Reshaping a minibinder against a bacterial pyrophosphokinase, substitution by substitution

An arginine stands on a helix of the target, offering a positive charge at its tip and a long hydrocarbon stem beneath. Beside it lie a patch of nonpolar side chains and a loop containing a proline. This surface belongs to 2-amino-4-hydroxy-6-hydroxymethyldihydropteridine pyrophosphokinase from Xanthomonadaceae, and it was the site addressed by a helical minibinder of 70 residues. All structures here were computer models, and every effect on binding was predicted from them rather than measured.

Target sequence: MSAPSDCDRSPGCEAAIGLGANLGDPVATLRSAFDALAALPGTRLLAASPLYRSAAWGRQDQPPFVNAVARLHTRLEPDVLLEALLRIEAGHGRVRADDPALRWGPRLLDLDLLLYGARRIDTPGLRVPHPHLHERAFALRPLLDVWPDAAIPGLGPARDLLPGVDEAGVVRLDDGDDRSDRRL

Starting binder: MEELVDRIADAIIEALKKMSSEDRKKFRAAFKEFMDKYMESPSGDPEAKKKKIFAIDIWLDVEGYLKAVR

The predicted pose of the binder on its target:
Amino acid sequence: MSAPSDCDRSPGCEAAIGLGANLGDPVATLRSAFDALAALPGTRLLAASPLYRSAAWGRQDQPPFVNAVARLHTRLEPDVLLEALLRIEAGHGRVRADDPALRWGPRLLDLDLLLYGARRIDTPGLRVPHPHLHERAFALRPLLDVWPDAAIPGLGPARDLLPGVDEAGVVRLDDGDDRSDRRL
Amino acid sequence: MEELVDRIADAIIEALKKMSSEDRKKFRAAFKEFMDKYMESPSGDPEAKKKKIFAIDIWLDVEGYLKAVR
């Protein structure tokens, strides 16, 4: 039996995935992405944050993004998890058949590996913690919703960083009563 | 490599189309269980990691189909 890693005691590691979309139906896109993350082998979706809209200062040239964070428990190694994220992104933008109407189907989905346990990873193609996590209210707020005790390696508790970040224009989407009929 | 993934996933999907909805659910459960165990195994060398990546890509294509039909 090999020596356990820092994750073997609690089979796997916890990871935070940032989600973003702004084309087509971004709410439906993020819901589909949560389902895809929950279905990954060796992985459980521990919590899905509320959805947030990033209202930009510019009006017509800054399309709104919808953002969220998924908290996962995963046995996927960081490189394998990254590949799964890239594949899920591609699946949301791929044309599967001989469909000449590319214009009506593809949606852009951004999936970012924000945290992978307490690890610091800096290789070509993967940096964890995500290098901009500490600067982005649209990531920190949903992260704290699902992981109040999250720590950013090298920077400390995420909850201590949020007061120093400009939160203007980051609005929780389901804090109104506009879609209560969906009964989730 | 991605072309090979797609060809293998397409072959699996064609077989699944010939199954009942109940049998597709049984297949998914068995496939997920195998994949969970496979991802749990050690992958200390680069070749084992490449195999896991290949398997994940096939899983995602097949799961995408299974979700679309249910």

In the starting model, binder helix 1 reached that arginine, target Arg87, through Asp6. Helix 2 lay along the target loops around Pro41 and Arg75, while helix 3 ran across the target helix bearing Val80, Ala84 and Ile88. Each trial was made on the best design so far, called the reference, and compared with it.

Trial 1, D36N/S43A, greatly impaired predicted binding. In binder helix 2, Asp36 had formed a hydrogen bond with the backbone of target Gly42, while Ser43, in the following loop, had just grazed target Glu77. The substitutions removed a negative charge and a hydroxyl group. The variant could not be placed reliably on the target, so its new contacts were unknown and neither change could be singled out.

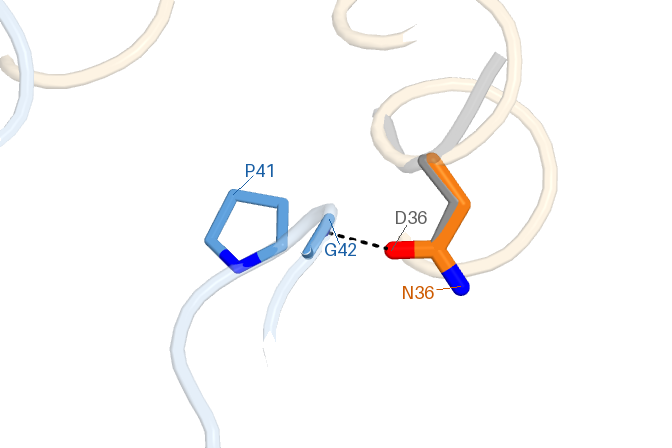
D36N near target Pro41 and Gly42, with the old side chain in gray, the new one in orange and target residues in blue. The close-ups each come from a single predicted structure, whose polar contacts are dashed; the description keeps to bonds found in a majority of the models.

In trial 2, I53N/W59I was predicted to reduce affinity sharply. Both positions lie in binder helix 3. Ile53 had rested against target Val80 and Glu83, and Trp59 had covered target Pro41 while hydrogen bonding to the backbone of Ala39. No dependable model of the complex emerged. Asparagine is a poor partner for valine, and isoleucine has neither a ring nor a side-chain hydrogen bond donor, so either change could have been costly.

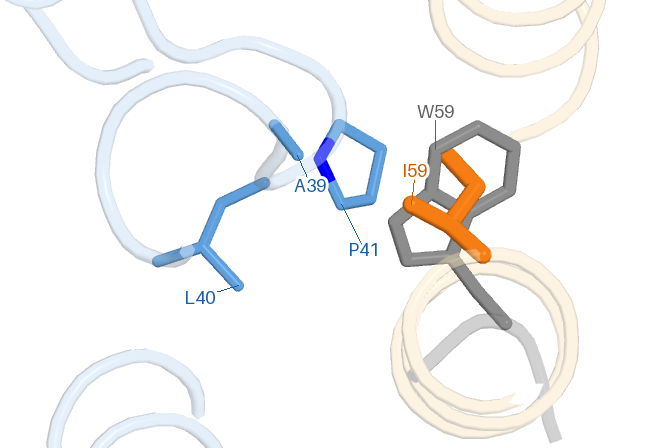
W59I beside target Ala39, Leu40 and Pro41.

Swapping in L60E/D61E for trial 3 left a much weaker predicted binder. Leu60, in helix 3, had nestled among target Leu40, Ala84, Arg87 and Ile88, whereas Glu60 retained only the arginine. Next door, Glu61 preserved the salt bridge that Asp61 had made to Arg87 and also leaned against that side chain. The contacts thus pointed to position 60, where a carboxylate would be expected to fit badly among nonpolar groups.

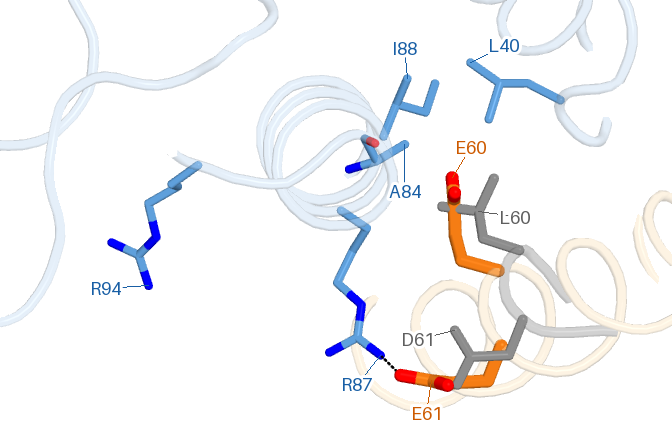
L60E/D61E with target Leu40, Ala84, Arg87, Ile88 and Arg94.

Trial 4 altered the binder by D36Y/L60F, and its modelled grip loosened greatly. The variant had no trustworthy placement. Tyrosine put a bulky ring where Asp36 had bonded to the target backbone, and phenylalanine, though nonpolar, may have been too broad for the space Leu60 had filled. Their effects could not be separated.

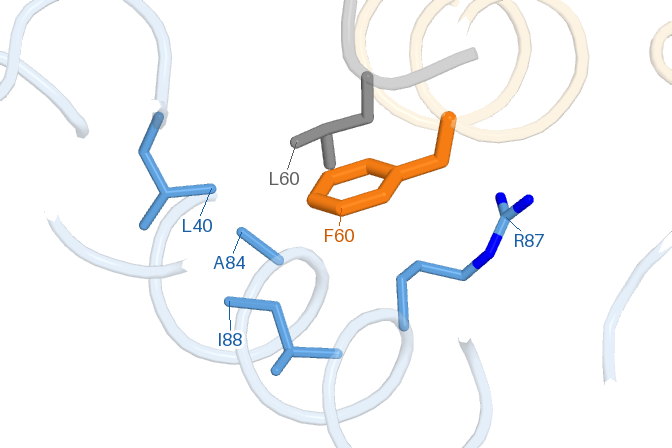
L60F among target Leu40, Ala84, Arg87 and Ile88.

After M39Q/E40K in trial 5, the binder was expected to hold on far more loosely than the reference. In helix 2, Met39 had lain against target Pro41 and Leu76, and Glu40 had formed a salt bridge with target Arg75. The new contacts could not be established, but glutamine made a nonpolar position polar, and lysine would bring a positive charge toward an arginine.

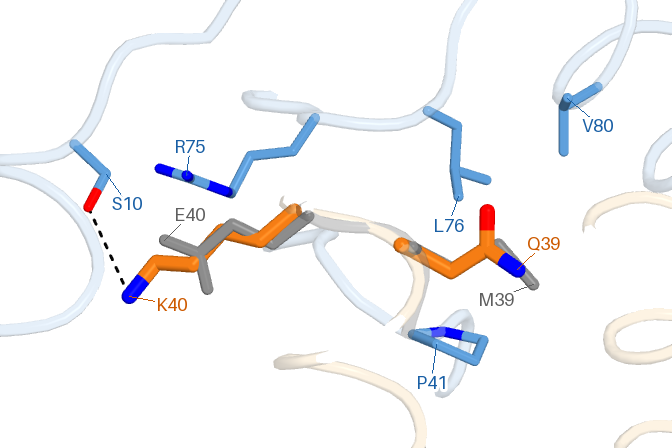
M39Q/E40K near target Pro41, Arg75, Leu76 and Val80.

Trial 6 introduced W59H alone, which lowered predicted affinity by a wide margin. The model no longer settled on a convincing arrangement, and here a single substitution was responsible. Histidine is aromatic and can donate a hydrogen bond, but it is smaller and more polar than tryptophan. The larger ring was probably needed to cover target Pro41 and reach the Ala39 backbone at once, which would also fit trial 2.

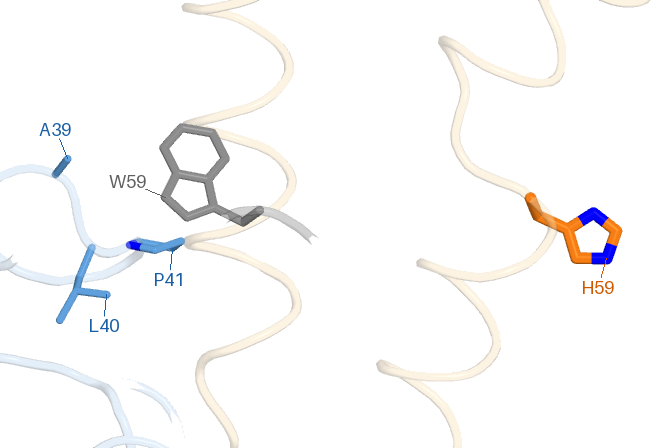
W59H laid onto the earlier design's pose, with target Ala39, Leu40 and Pro41.

In trial 7, E40N/I56D severely impaired computed binding. Asparagine removed the charge with which binder Glu40 had paired with target Arg75. Aspartate replaced Ile56 of helix 3, which had sat among target Pro41, Leu76 and Ala84. With no reliable complex to inspect, both remained suspects, although burying a carboxylate in such oily surroundings is usually expensive.

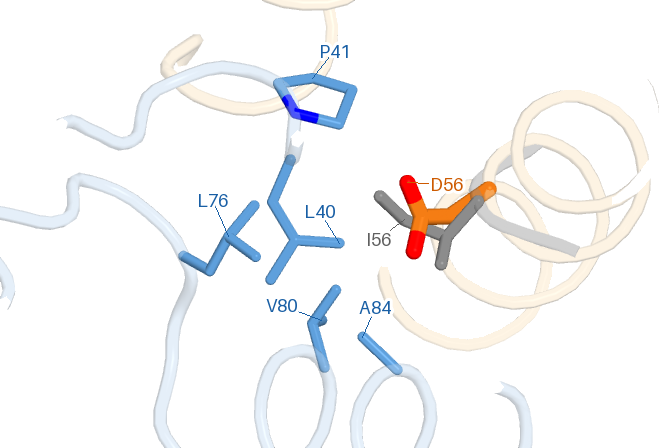
I56D superimposed on the earlier design's pose, among target Leu40, Pro41, Leu76, Val80 and Ala84.

R28Q/E40A, in trial 8, was predicted to reduce affinity heavily. Arg28 of helix 2 had only brushed target Ala39, and Gln28 made no consistent contact. Ala40 still touched target Arg75 but could not form the salt bridge. That lost charge pair seemed the likelier cause, though a contribution from R28Q could not be excluded.

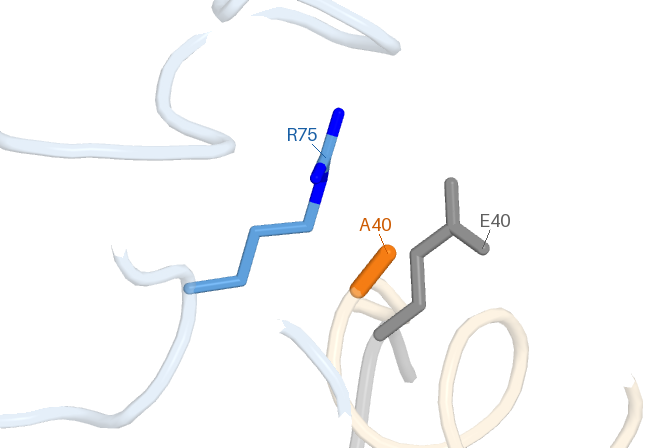
E40A facing target Arg75.

Swapping in E2M/D57E for trial 9 gave a far weaker binder in the prediction. Glu2 of helix 1 had been at the fringe of target Arg87. Asp57 of helix 3 had rested on the same arginine, close to the like charge of target Glu83. A longer acid might have worsened that repulsion, but the variant's position was too uncertain to tell, and the old contacts did not explain so large a loss.

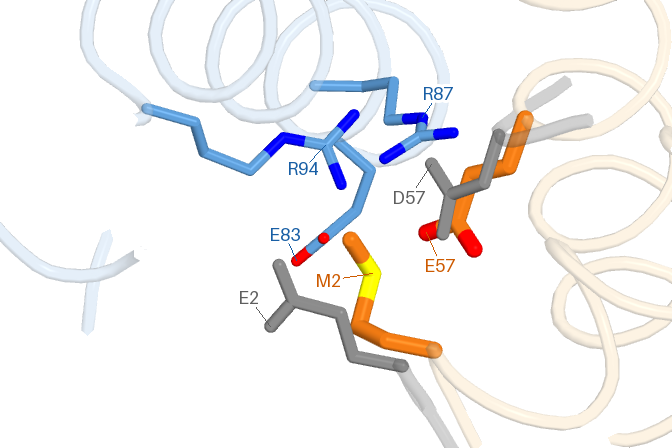
D57E/E2M with target Glu83, Arg87 and Arg94.

Trial 10 changed the binder by E40D/L60P, and its predicted hold slackened drastically. No credible bound structure was obtained. Aspartate kept the charge at position 40 but shortened its reach toward target Arg75. Proline took away the leucine side chain from the nonpolar patch and, lacking a backbone NH, may also have distorted helix 3.

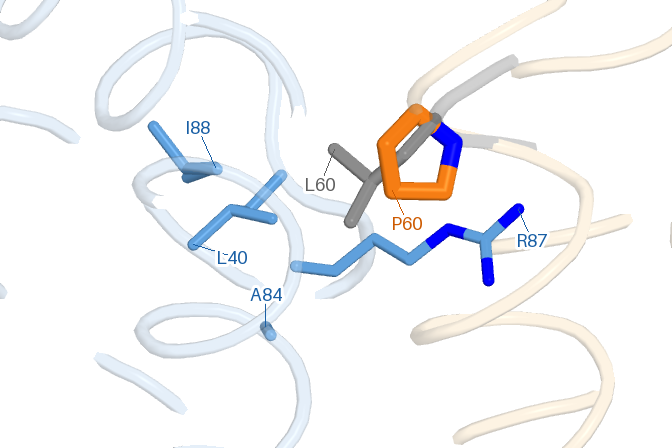
L60P laid onto the earlier design's pose, near target Leu40, Ala84, Arg87 and Ile88.

After D61E alone in trial 11, the binder was predicted to hold on more tightly than the reference. The contacts did not explain why. Asp61 had formed a salt bridge with target Arg87, yet Glu61 had no steady partner in this model. Binder Ile56 also lost touch with target Pro41 and Ala84, and Leu60 with Ala84. Glutamate generally suits a helix better than aspartate does, which may have helped. The result also suggested that L60E had caused the loss in trial 3. The D61E design became the reference.

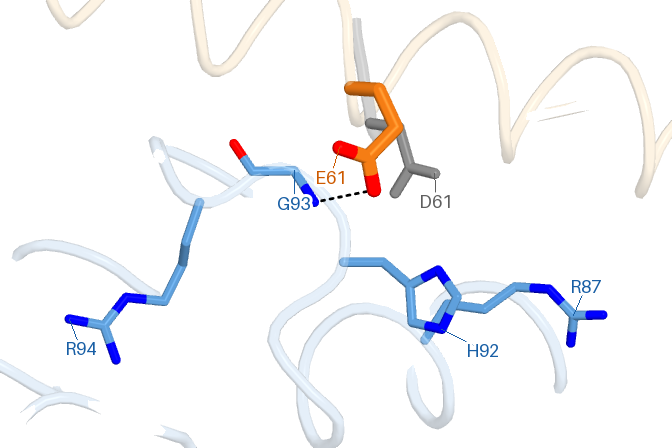
D61E near target Arg87, His92, Gly93 and Arg94.

Trial 12 brought in I53V/L60N, which lowered computed affinity steeply. Val53 kept the contact with target Glu83 that Ile53 made in the reference. Leu60 had lain against target Arg87 and Ile88, but Asn60 merely skimmed the arginine. A short, polar side chain at position 60 was therefore the more plausible problem.

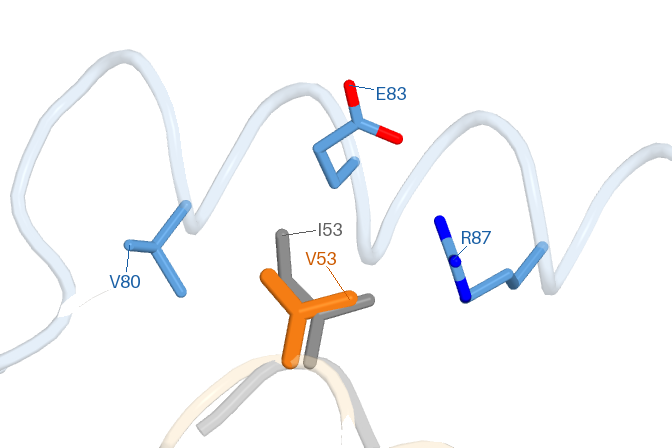
I53V beside target Val80, Glu83 and Arg87.

In trial 13, D36S/L60K badly impaired predicted binding. The model gave no clear placement for the variant. Serine may have been too short to reach the backbone of target Gly42 as Asp36 had, and lysine would bring a positive charge to a largely nonpolar spot beside target Arg87.

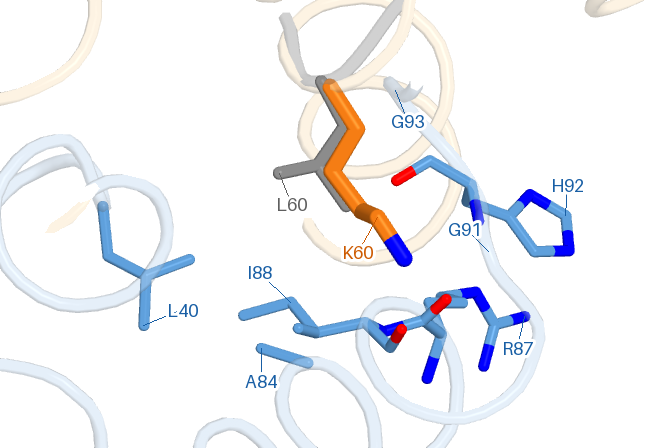
L60K superimposed on the earlier design's pose, with target Leu40, Ala84, Arg87 and Ile88.

D36E/E63D, in trial 14, was predicted to reduce affinity greatly. Glu36 kept the hydrogen bond to target Gly42 and added a contact with Pro41. In helix 3, Glu63 had rested on target Ala39, which the shorter Asp63 hardly reached. These modest shifts did not account well for the size of the loss, and they showed that conserving charge was no guarantee of a similar outcome.

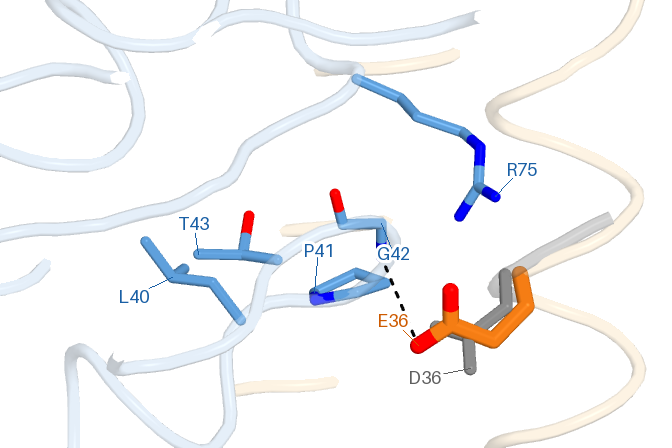
D36E near target Pro41, Gly42, Thr43 and Arg75.

Swapping in L60I/K67R for trial 15 left a stronger predicted binder. Where Leu60 had met target Arg87 and Ile88, Ile60 also reached Leu40 and Ala84. Near the end of helix 3, Arg67 settled against target Asp35 and Ala36, which Lys67 had only grazed. Elsewhere, binder Ile56 regained target Pro41, and salt bridges appeared from binder Asp6 to target Arg87 and from binder Glu61 to target Arg96. Isoleucine kept the size and nonpolar character of leucine in a different shape, and may have seated the helix better, but the credit belonged to the pair. Both were carried forward.

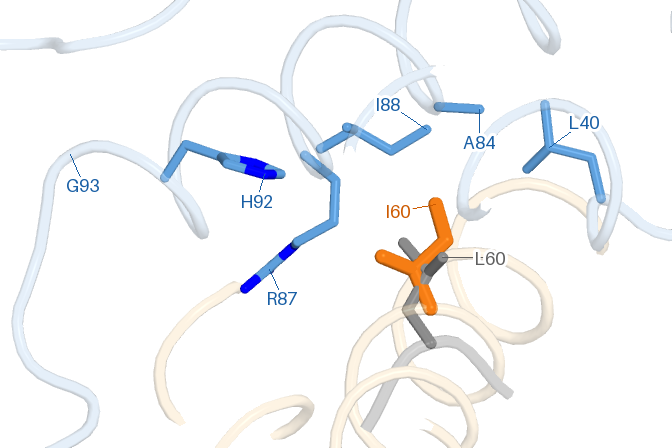
L60I among target Leu40, Ala84, Arg87 and Ile88.

Trial 16 altered the binder by K49T/D57L, and its modelled grip tightened. Both helix 3 substitutions gave up salt bridges. Lys49 had paired with target Asp79, whereas Thr49 only skirted Glu77, Asp79 and Val80. Asp57 had paired with target Arg87 in the reference, and Leu57 simply lay against it. Binder Ser43 gained a backbone hydrogen bond to target Glu77, while Glu61 lost its bridge to Arg96. Leucine may have suited the arginine's stem while sparing the binder an acid near target Glu83, though neither substitution was tested alone. This design became the reference.

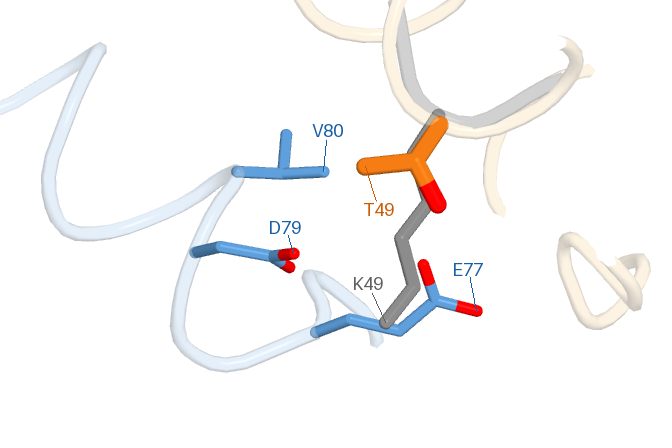
K49T near target Glu77, Asp79 and Val80.

After D36N/E61Y in trial 17, the binder was expected to hold on much more loosely. Asn36 preserved the hydrogen bond to target Gly42. Glu61 had by now formed a salt bridge with target Arg87, and Tyr61 made only a glancing contact there. Binder Met39 gained contact with target Pro41, but Lys32 lost it, Ser43 lost its backbone bond to target Glu77, and Arg67 left target Asp35. Both substitutions removed a negative charge, and either could have mattered.

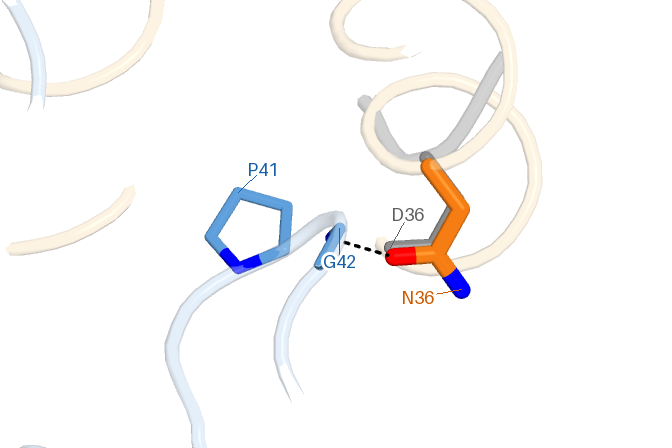
D36N beside target Pro41 and Gly42.

Trial 18 introduced K52E/L57N, which lowered predicted affinity. Lys52 of helix 3 had formed a salt bridge with target Glu77, and Glu52 rested on Val80 instead. Asn57 still touched target Arg87, though with less nonpolar surface than leucine. Binder Trp59 gained contact with target Ala39, but Glu40 parted from target Arg75 and Ser43 lost its backbone bond to Glu77. Reversing a charge beside the acidic Glu77 may have unsettled that edge of the interface. The reference was kept.

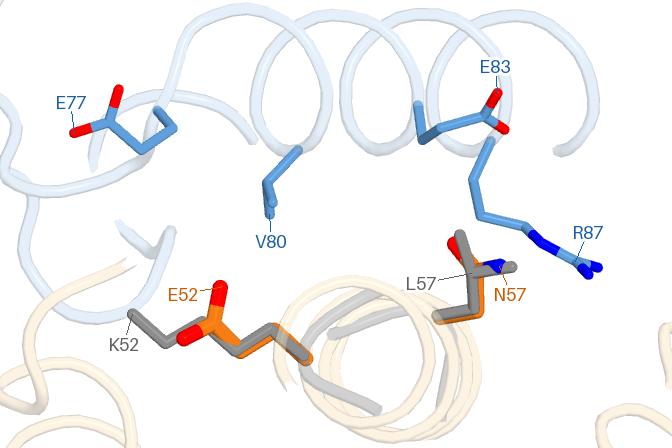
L57N/K52E with target Glu77, Val80, Glu83 and Arg87.

The best design overall came from trial 16 and carried K49T/D57L/L60I/D61E/K67R. It was predicted to bind far better than the starting design, and its interface was modelled with confidence.

Final binder: MEELVDRIADAIIEALKKMSSEDRKKFRAAFKEFMDKYMESPSGDPEATKKKIFAILIWIEVEGYLRAVR

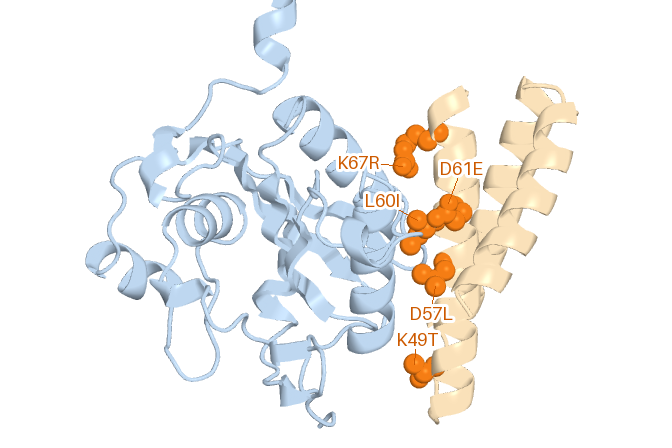
The whole final complex, with the target in pale blue, the binder in pale orange and side chains that differ from the start as orange spheres.

For this target, the predictions favored a nonpolar center on binder helix 3. Ile53, Ile56 and Ile60 covered the target surface formed by Leu40, Leu76, Val80, Ala84 and Ile88, with Met39 joining from helix 2. Position 60 did well with leucine or isoleucine, and every variant with a charged, polar, aromatic or proline residue there fared badly, always alongside another change. Position 59 called for tryptophan, spanning target Pro41 and the Ala39 backbone. Around target Arg87, the favored arrangement was leucine at binder position 57 with acids at 6 and 61, where glutamate outperformed aspartate.

At the rim, the predictions favored keeping binder Asp36 by the target Gly42 backbone, Glu40 opposite target Arg75, and Ser43 and Lys52 by target Glu77, with Glu63 and Arg67 along the target helix from Asp35 to Ala39. These preferences came from paired substitutions and were less certain. The changes to avoid were polar groups in the center, a smaller side chain at 59 and reversed charges at the rim. Keeping every salt bridge was not required, since some were given up while predicted binding improved.